# Reading the interface between a minibinder and a CopG domain protein

The starting design is an 84-residue minibinder that lays two helices against a largely helical target, the CopG domain DNA-binding protein of Maridesulfovibrio salexigens.

Target sequence: MNKSVNLKTRITEELHESVKVRAEKEGVSVSHLTRDLIKFGLDEISQADKKMLQQTHQDLCDLMQKNVQIGSNLNQIAYHLNSGKLTDLNELKEAHSEMREQFASTIKAMRTLKSEIDERVR

Starting binder sequence: MLSKKDSKKFEKELEKAEKVLVKNYVRYMSLLEILEKKKDEDAEEILKEAKKDLKEIKKDFGEILDKEELEKFIKEFEEEEKKK

Structure prediction before any mutation:
């Protein structure tokens, strides 16, 4: 959303210097820091925090699609085994490797998202 | 502060992820059970490694879901598999 209004107020020289020093330390403009401080005072999250949450959420969604594919593959292998067909060791090894990797990655993404939410609900 | 609407949306996505993982966990356990019954000597190494990994996966679930929720989801999905 475009920034469409100017907010004018007078502040002490001391407060202005404090905002200026902090903005420099964080590597952002004074205007950027001022907007963020107003948002936090109004209980809004920063643009950086919002971007982080969106990325972590997208990563989880991508992993979920891979996990659905793994589930379909596991069902296919089970069907073949139940029908009396010979065991395909390469198929089993590949499914096992994918399963282990995807569980670890998905659990990590879930922890990250859970932590990011918990930090920002208060 | 994250809005209640956005927080609820993300929590719902976390619940979906939990269910998908538990479903695949149950499928994996069922697959290993079928494989074990066949007593295929060529699959013995992967069966041994998979049982080890199942213990680690169950431990990792405990860090995301409490034990009661995990057991509930496992029972639910085992019942779904029996319908097939």
């Amino acid at each position: 959303m475009n920034k469409s209004v100017n907010l004018k107020t007078r502040i002490t020289e001391e407060l202005h210097e404090s905002v200026k020093v902090r903005a420099e330390k964080e590597g952002v403009s004074v205007s950027h820091l001022t907007r963020d401080l107003i948002k936090f005072g109004l209980d809004e999250i920063s643009q950086a925090d919002k971007k982080m949450l969106q990325q972590t959420h997208q990563d989880l969604c991508d992993l979920m699609q891979k996990n659905v594919q793994i589930g379909s593959n596991l069902n296919q292998i089970a069907y073949h085994l139940n029908s009396g067909k010979l065991t395909d060791l390469n198929e089993l090894k590949e499914a096992h490797s994918e399963m282990r990797e995807q569980f670890a990655s998905t659990i990590k993404a879930m922890r990250t998202l859970k932590s990011e939410i918990d930090e920002r609900v208060r | 502060m994250l809005s209640k609407k956005d927080s609820k949306k993300f929590e719902k996505e976390l619940e979906k992820a939990e269910k998908v993982l538990v479903k695949n966990y149950v499928r994996y356990m069922s697959l290993l059970e079928i494989l074990e019954k066949k007593k295929d000597e060529d699959a013995e190494e992967i069966l041994k490694e998979a049982k080890k990994d199942l213990k680690e996966i169950k431990k990792d679930f405990g860090e995301i879901l409490d034990k009661e929720e995990l057991e509930k989801f496992i029972k639910e999905f085992e019942e779904e598999e029996k319908k097939k």

Every structure and every shift in binding described here comes from computation, not from measurement.

Binder helix 1 runs along the target, with F10 near target H57 and I117, L14 against target M110, L21 and Y25 at target F103, and L31 against target I77, A78 and L81. After a short turn, helix 2 runs back past target L89, H96, R100 and I107. Each round makes one substitution in the parent sequence, meaning the best design so far, and is judged against it.

## The middle of helix 1 and the start of helix 2

Round 1. The modeled complex suggests that E18→D, in helix 1, does not change binding relative to the parent sequence. Glutamate rests against target M110, and aspartate, which has the same charge but is one methylene shorter, still reaches it. The substitution is not kept.

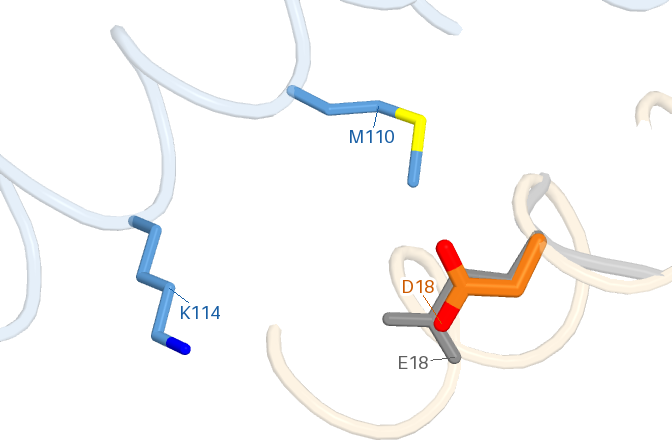
E18→D beside target M110 and K114, with the old side chain in gray, the new one in orange and target residues in blue. Dashes in these pictures mark polar contacts in a single prediction; some don't hold up in repeat predictions, and the text doesn't count them.

Round 2. With E18→I, predicted binding holds steady. Isoleucine removes the charge and offers a branched hydrocarbon to the same target M110. Since two acids and a hydrophobic residue fare alike, this contact seems to ask little of the side chain's chemistry. The parent sequence keeps E18.

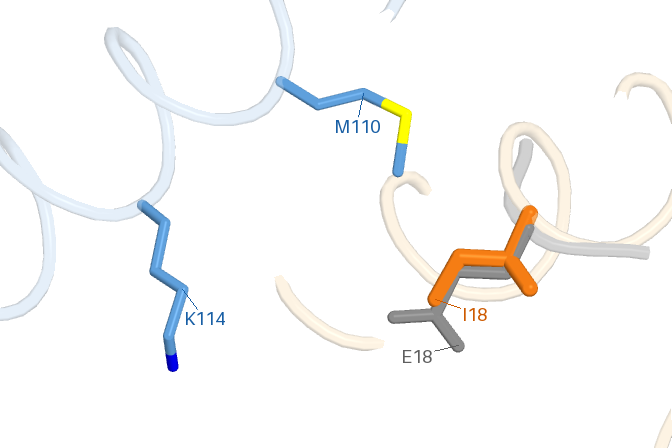
E18→I, shown with target M110 and K114.

Round 3. Applied early in helix 2, I46→F is predicted to be beneficial for binding. Isoleucine touches target L92 and K93; phenylalanine keeps both and extends to target L89 and H96. These residues lie on successive turns of the target helix, so the likely explanation is that the broad ring covers a strip of surface that isoleucine cannot span. F46 enters the parent sequence.

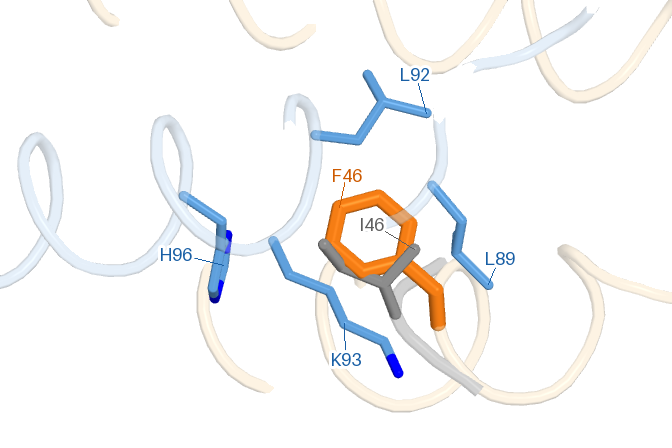
I46→F, shown with target L89, L92, K93 and H96.

## The two ends of helix 1

Round 4. The F10→D variant is assessed next, and its predicted binding is weaker than that of the parent sequence. Near the start of helix 1, phenylalanine lies against target H57 and I117. Aspartate still meets both, reaches target L113 and forms a hydrogen bond to H57, while binder L2 loses its backbone hydrogen bond with target R120.

A new hydrogen bond need not be a net gain. A carboxylate beside leucine and isoleucine must give up some of its water, and that cost, together with the loss of the ring's nonpolar surface, probably outweighs the bond. F10 stays.

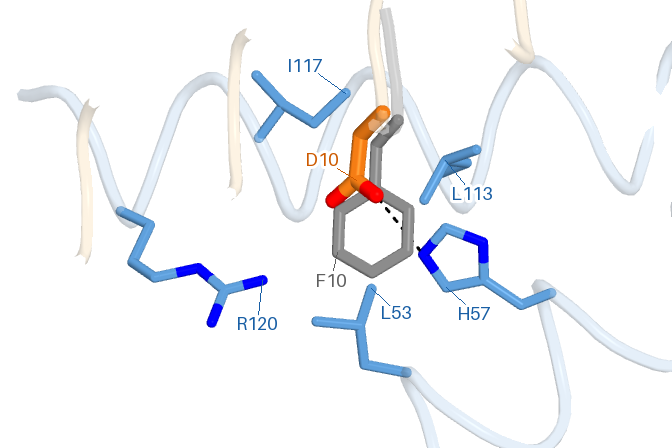
F10→D, shown with target L53, H57, L113, I117 and R120.

Round 5. Modeling suggests that K38→Q, at the far end of helix 1, leaves binding unchanged. Lysine donates a hydrogen bond to the backbone of target L81 and also leans on that residue. Glutamine gives up the packing but preserves the bond, so a neutral donor appears to serve as well as a charged one. The parent sequence retains K38.

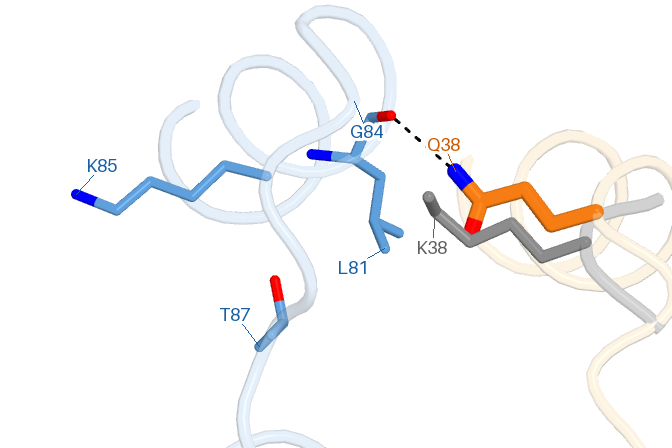
K38→Q, shown with target L81, G84, K85 and T87.

## Along the flanks of both helices

Round 6. With D60→M, late in helix 2, computed binding stays level. Aspartate only grazes target I107. Methionine settles against target A104, but binder F61 loses its contact with target I107. One nonpolar contact may simply be replacing another, and the substitution is set aside.

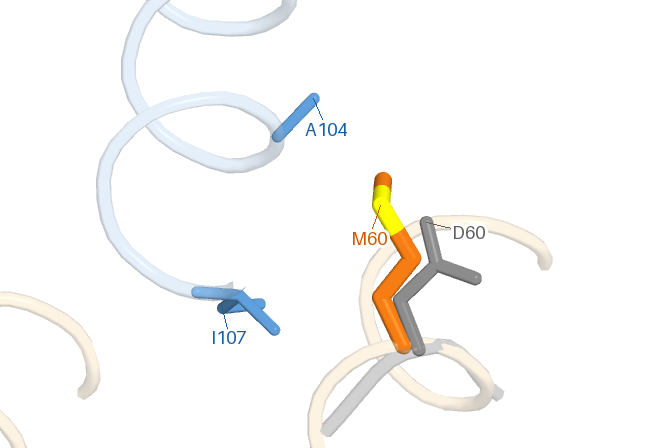
D60→M, shown with target A104 and I107.

Round 7. In the middle of helix 1, Y25→W is predicted to be neutral for binding. Tyrosine and tryptophan both lie against target F103, and the larger ring system finds no further partner. Added aromatic surface presumably helps only where there is more target for it to cover. Y25 remains.

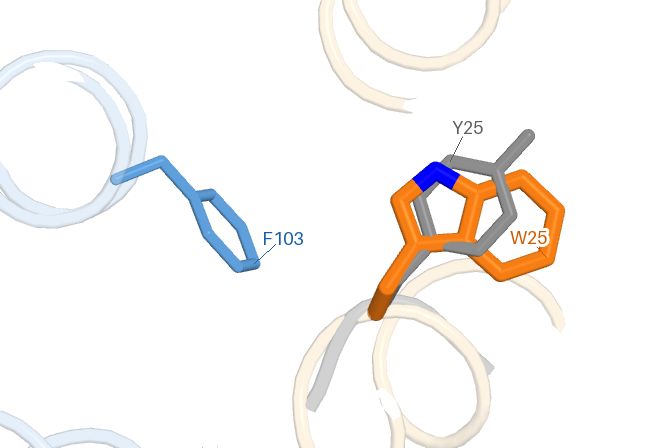
Y25→W, shown with target F103.

Round 8. For the K9→A variant, modeled binding is on par with that of the parent sequence. This lysine, early in helix 1, just brushes target H57, and alanine makes no consistent contact with the target. Adjacent residues in a helix point about 100 degrees apart, which helps explain why binder K9 can be peripheral while F10 sits in the interface. The alanine is not carried forward.

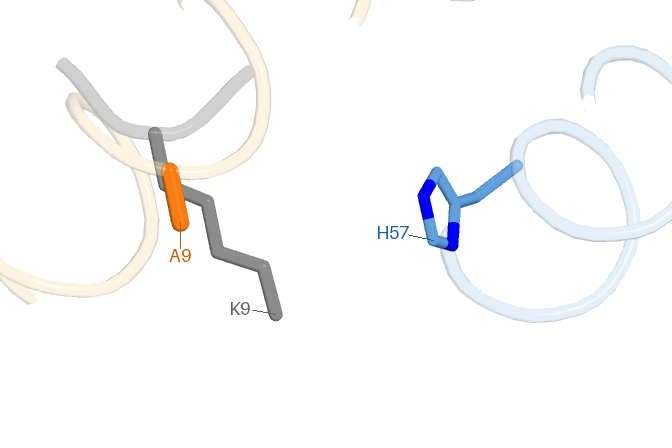
K9→A, shown with target H57.

Round 9. The modeled complex indicates that D53→L, in the middle of helix 2, neither tightens nor loosens binding. Aspartate makes a hydrogen bond to target H96 and a salt bridge with target R100. Leucine can make neither, but it stays against both residues and adds target M99. Nonpolar contact seems to compensate for the lost polar interactions without surpassing them, so the binder keeps D53.

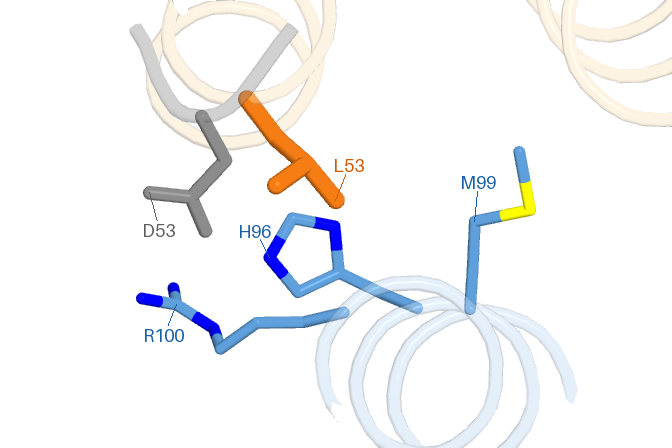
D53→L, shown with target H96, M99 and R100.

Round 10. With I57→R, one turn further along helix 2, binding is expected to hold steady. Arginine maintains isoleucine's contact with target F103 but brings a positive charge close to target R100. Its long, flexible side chain may supply enough packing while leaving the charge partly in water, which would soften the repulsion. I57 is retained.

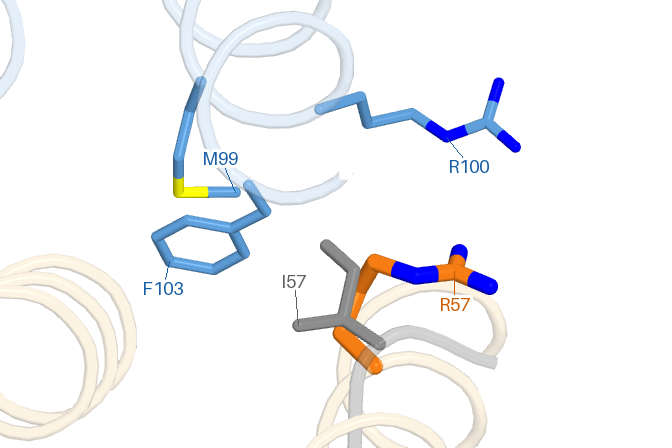
I57→R, shown with target M99, R100 and F103.

Round 11. Applied near the end of helix 2, E63→P is predicted to have a neutral effect on binding. Glutamate forms a salt bridge with target R111, whereas proline merely touches it. Elsewhere, binder E11 gains a salt bridge with target K114 but also approaches the like charge of target D118. Proline usually disrupts a helix, and its place near the end may be why it is tolerated here. It is not adopted.

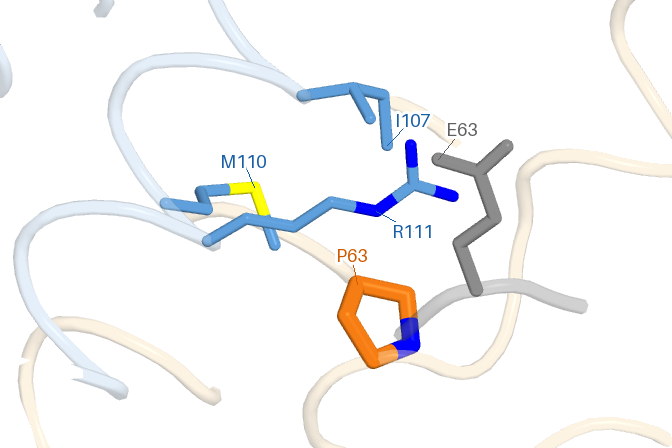
E63→P, with the old binder laid onto the new pose, shown with target I107, M110 and R111.

## Facing the target's loop and its adjoining helices

Round 12. The variant assessed here is A43→Y, at the start of helix 2, and its predicted binding is stronger than that of the parent sequence. Alanine scarcely reaches target L89. Tyrosine lies against target L89 and L92 and forms a hydrogen bond to the backbone of T87 in the target's loop.

Tyrosine plausibly suits this site because it offers a ring to the leucines and a polar tip to the backbone. Contacts also shift at the distant end of the interface: binder M1, D6 and F10 gain contacts with target D49, L53 and T56, respectively, while binder L2, E13 and L14 lose some of theirs. The benefit may therefore not be wholly local. Y43 joins F46 in the parent sequence.

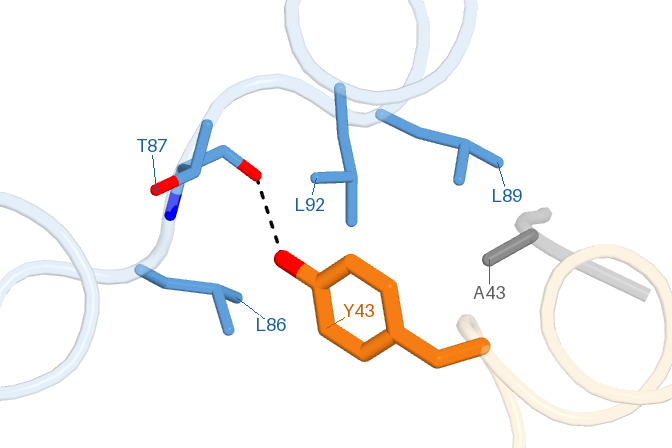
A43→Y, shown with target L86, T87, L89 and L92.

Round 13. The model suggests that L54→M, midway along helix 2, does not alter binding. Leucine has no lasting contact with the target, while methionine reaches target H96 and F103. At the same time, binder Y28 loses its packing against target H96, so contact may be redistributed more than increased. L54 stays.

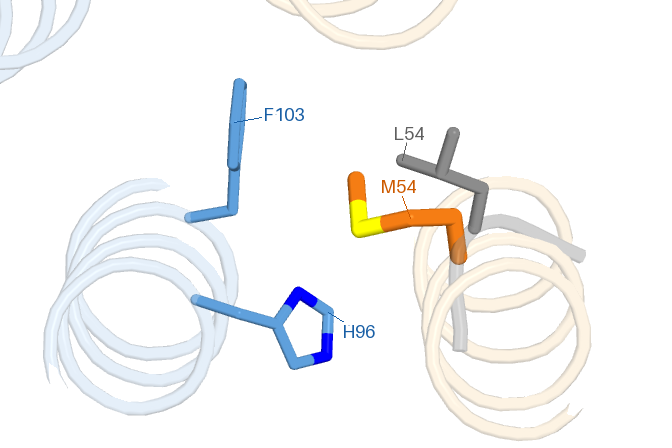
L54→M, shown with target H96 and F103.

Round 14. With L31→M, late in helix 1, predicted binding weakens. Leucine fits against target I77, A78 and L81. Methionine keeps I77 but trades the other two for target L92. Both side chains are hydrophobic, which points to shape: branched leucine probably fills this patch better than a flexible, unbranched chain. The distant contacts that shifted in round 12 also shift back, which may contribute. The parent sequence keeps L31.

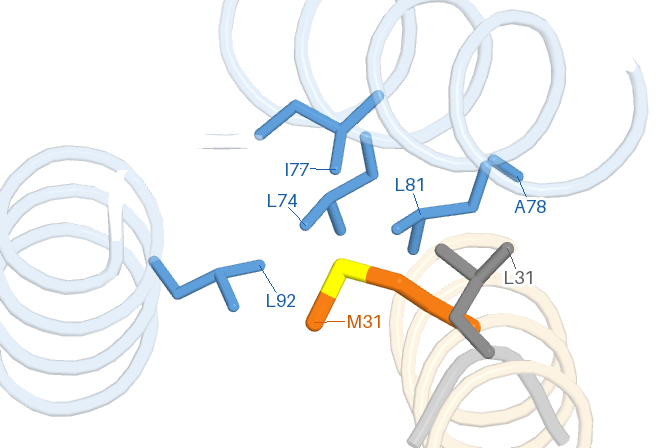
L31→M, shown with target L74, I77, A78, L81 and L92.

## Around target L60 and M110

Round 15. In helix 1, E13→T is predicted to be neutral for binding. Glutamate now rests on target L60, and the smaller, uncharged threonine does the same, with no contacts changing elsewhere. Neither the length nor the charge of glutamate appears essential here. The parent sequence is unchanged.

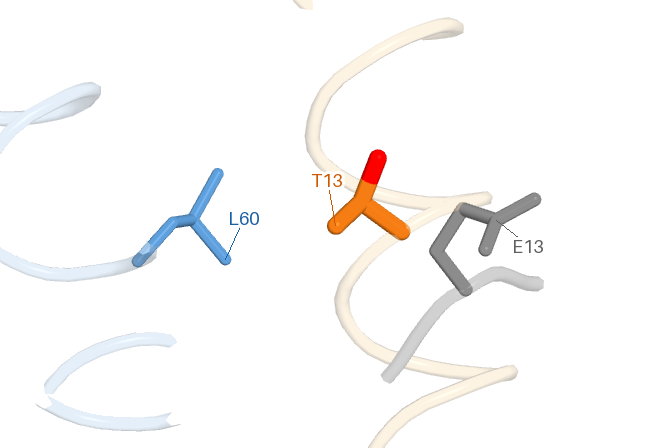
E13→T, shown with target L60.

Round 16. The E63→L variant, altered near the end of helix 2, has computed binding on par with that of the parent sequence. In the current parent, glutamate touches target R111 without a salt bridge. Leucine keeps that contact and adds target I107, while binder I57 loses touch with target R100. With proline and leucine each matching glutamate, this position seems permissive. E63 remains.

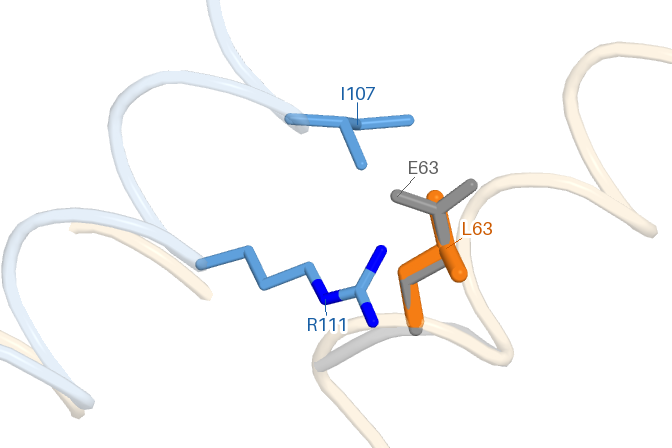
E63→L, shown with target I107 and R111.

Round 17. The modeled complex suggests that L14→E, in helix 1, loosens binding relative to the parent sequence. Leucine sits against target M110 and K114, and glutamate hardly reaches either. Although an acid might be expected to pair with that lysine, no such salt bridge appears. The probable cost is lost hydrophobic packing, with a charge placed in largely nonpolar surroundings. The contacts gained by binder M1, D6 and F10 in round 12 disappear as well. L14 is kept.

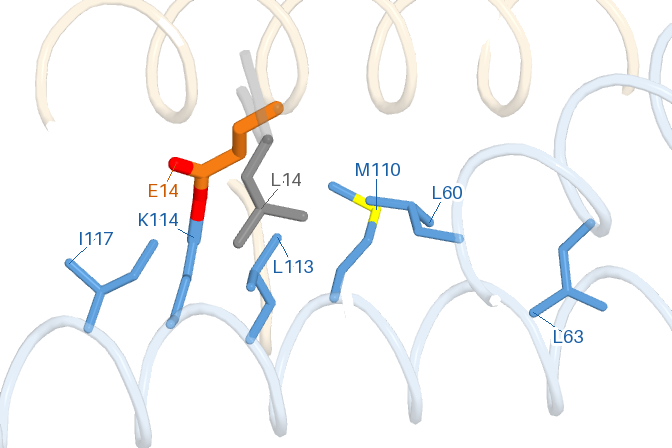
L14→E, shown with target L60, L63, M110, L113, K114 and I117.

## The interface as a whole

The best design overall carries I46→F and A43→Y. It is predicted to bind better than the starting design, and its interface is modeled with confidence.

Final binder sequence: MLSKKDSKKFEKELEKAEKVLVKNYVRYMSLLEILEKKKDEDYEEFLKEAKKDLKEIKKDFGEILDKEELEKFIKEFEEEEKKK

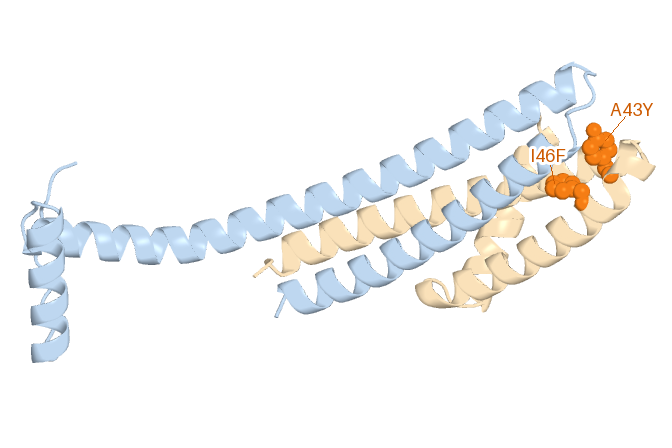
The whole final complex, with the target in pale blue, the binder in pale orange and the side chains from I46→F and A43→Y as orange spheres.

The predictions favor aromatic side chains at the start of binder helix 2: phenylalanine at position 46 to span the target surface from L89 to H96, and tyrosine at 43 to cover target L89 and L92 while bonding to the backbone of target T87. On helix 1 they favor keeping the hydrophobic anchors, with phenylalanine at 10 and leucine at 14 and 31. Binder L21, R27, Y28 and I64 also sit in the modeled interface, but their preferences are untested.

Binder positions 9, 13, 18, 25, 38, 53, 54, 57, 60 and 63 accept the substitutions tried without a predicted gain, even where a new contact forms. What the predictions advise against is an acidic residue in place of the anchors at 10 or 14, even with a polar partner nearby, and methionine in place of leucine at 31, where shape appears to matter as well as hydrophobicity.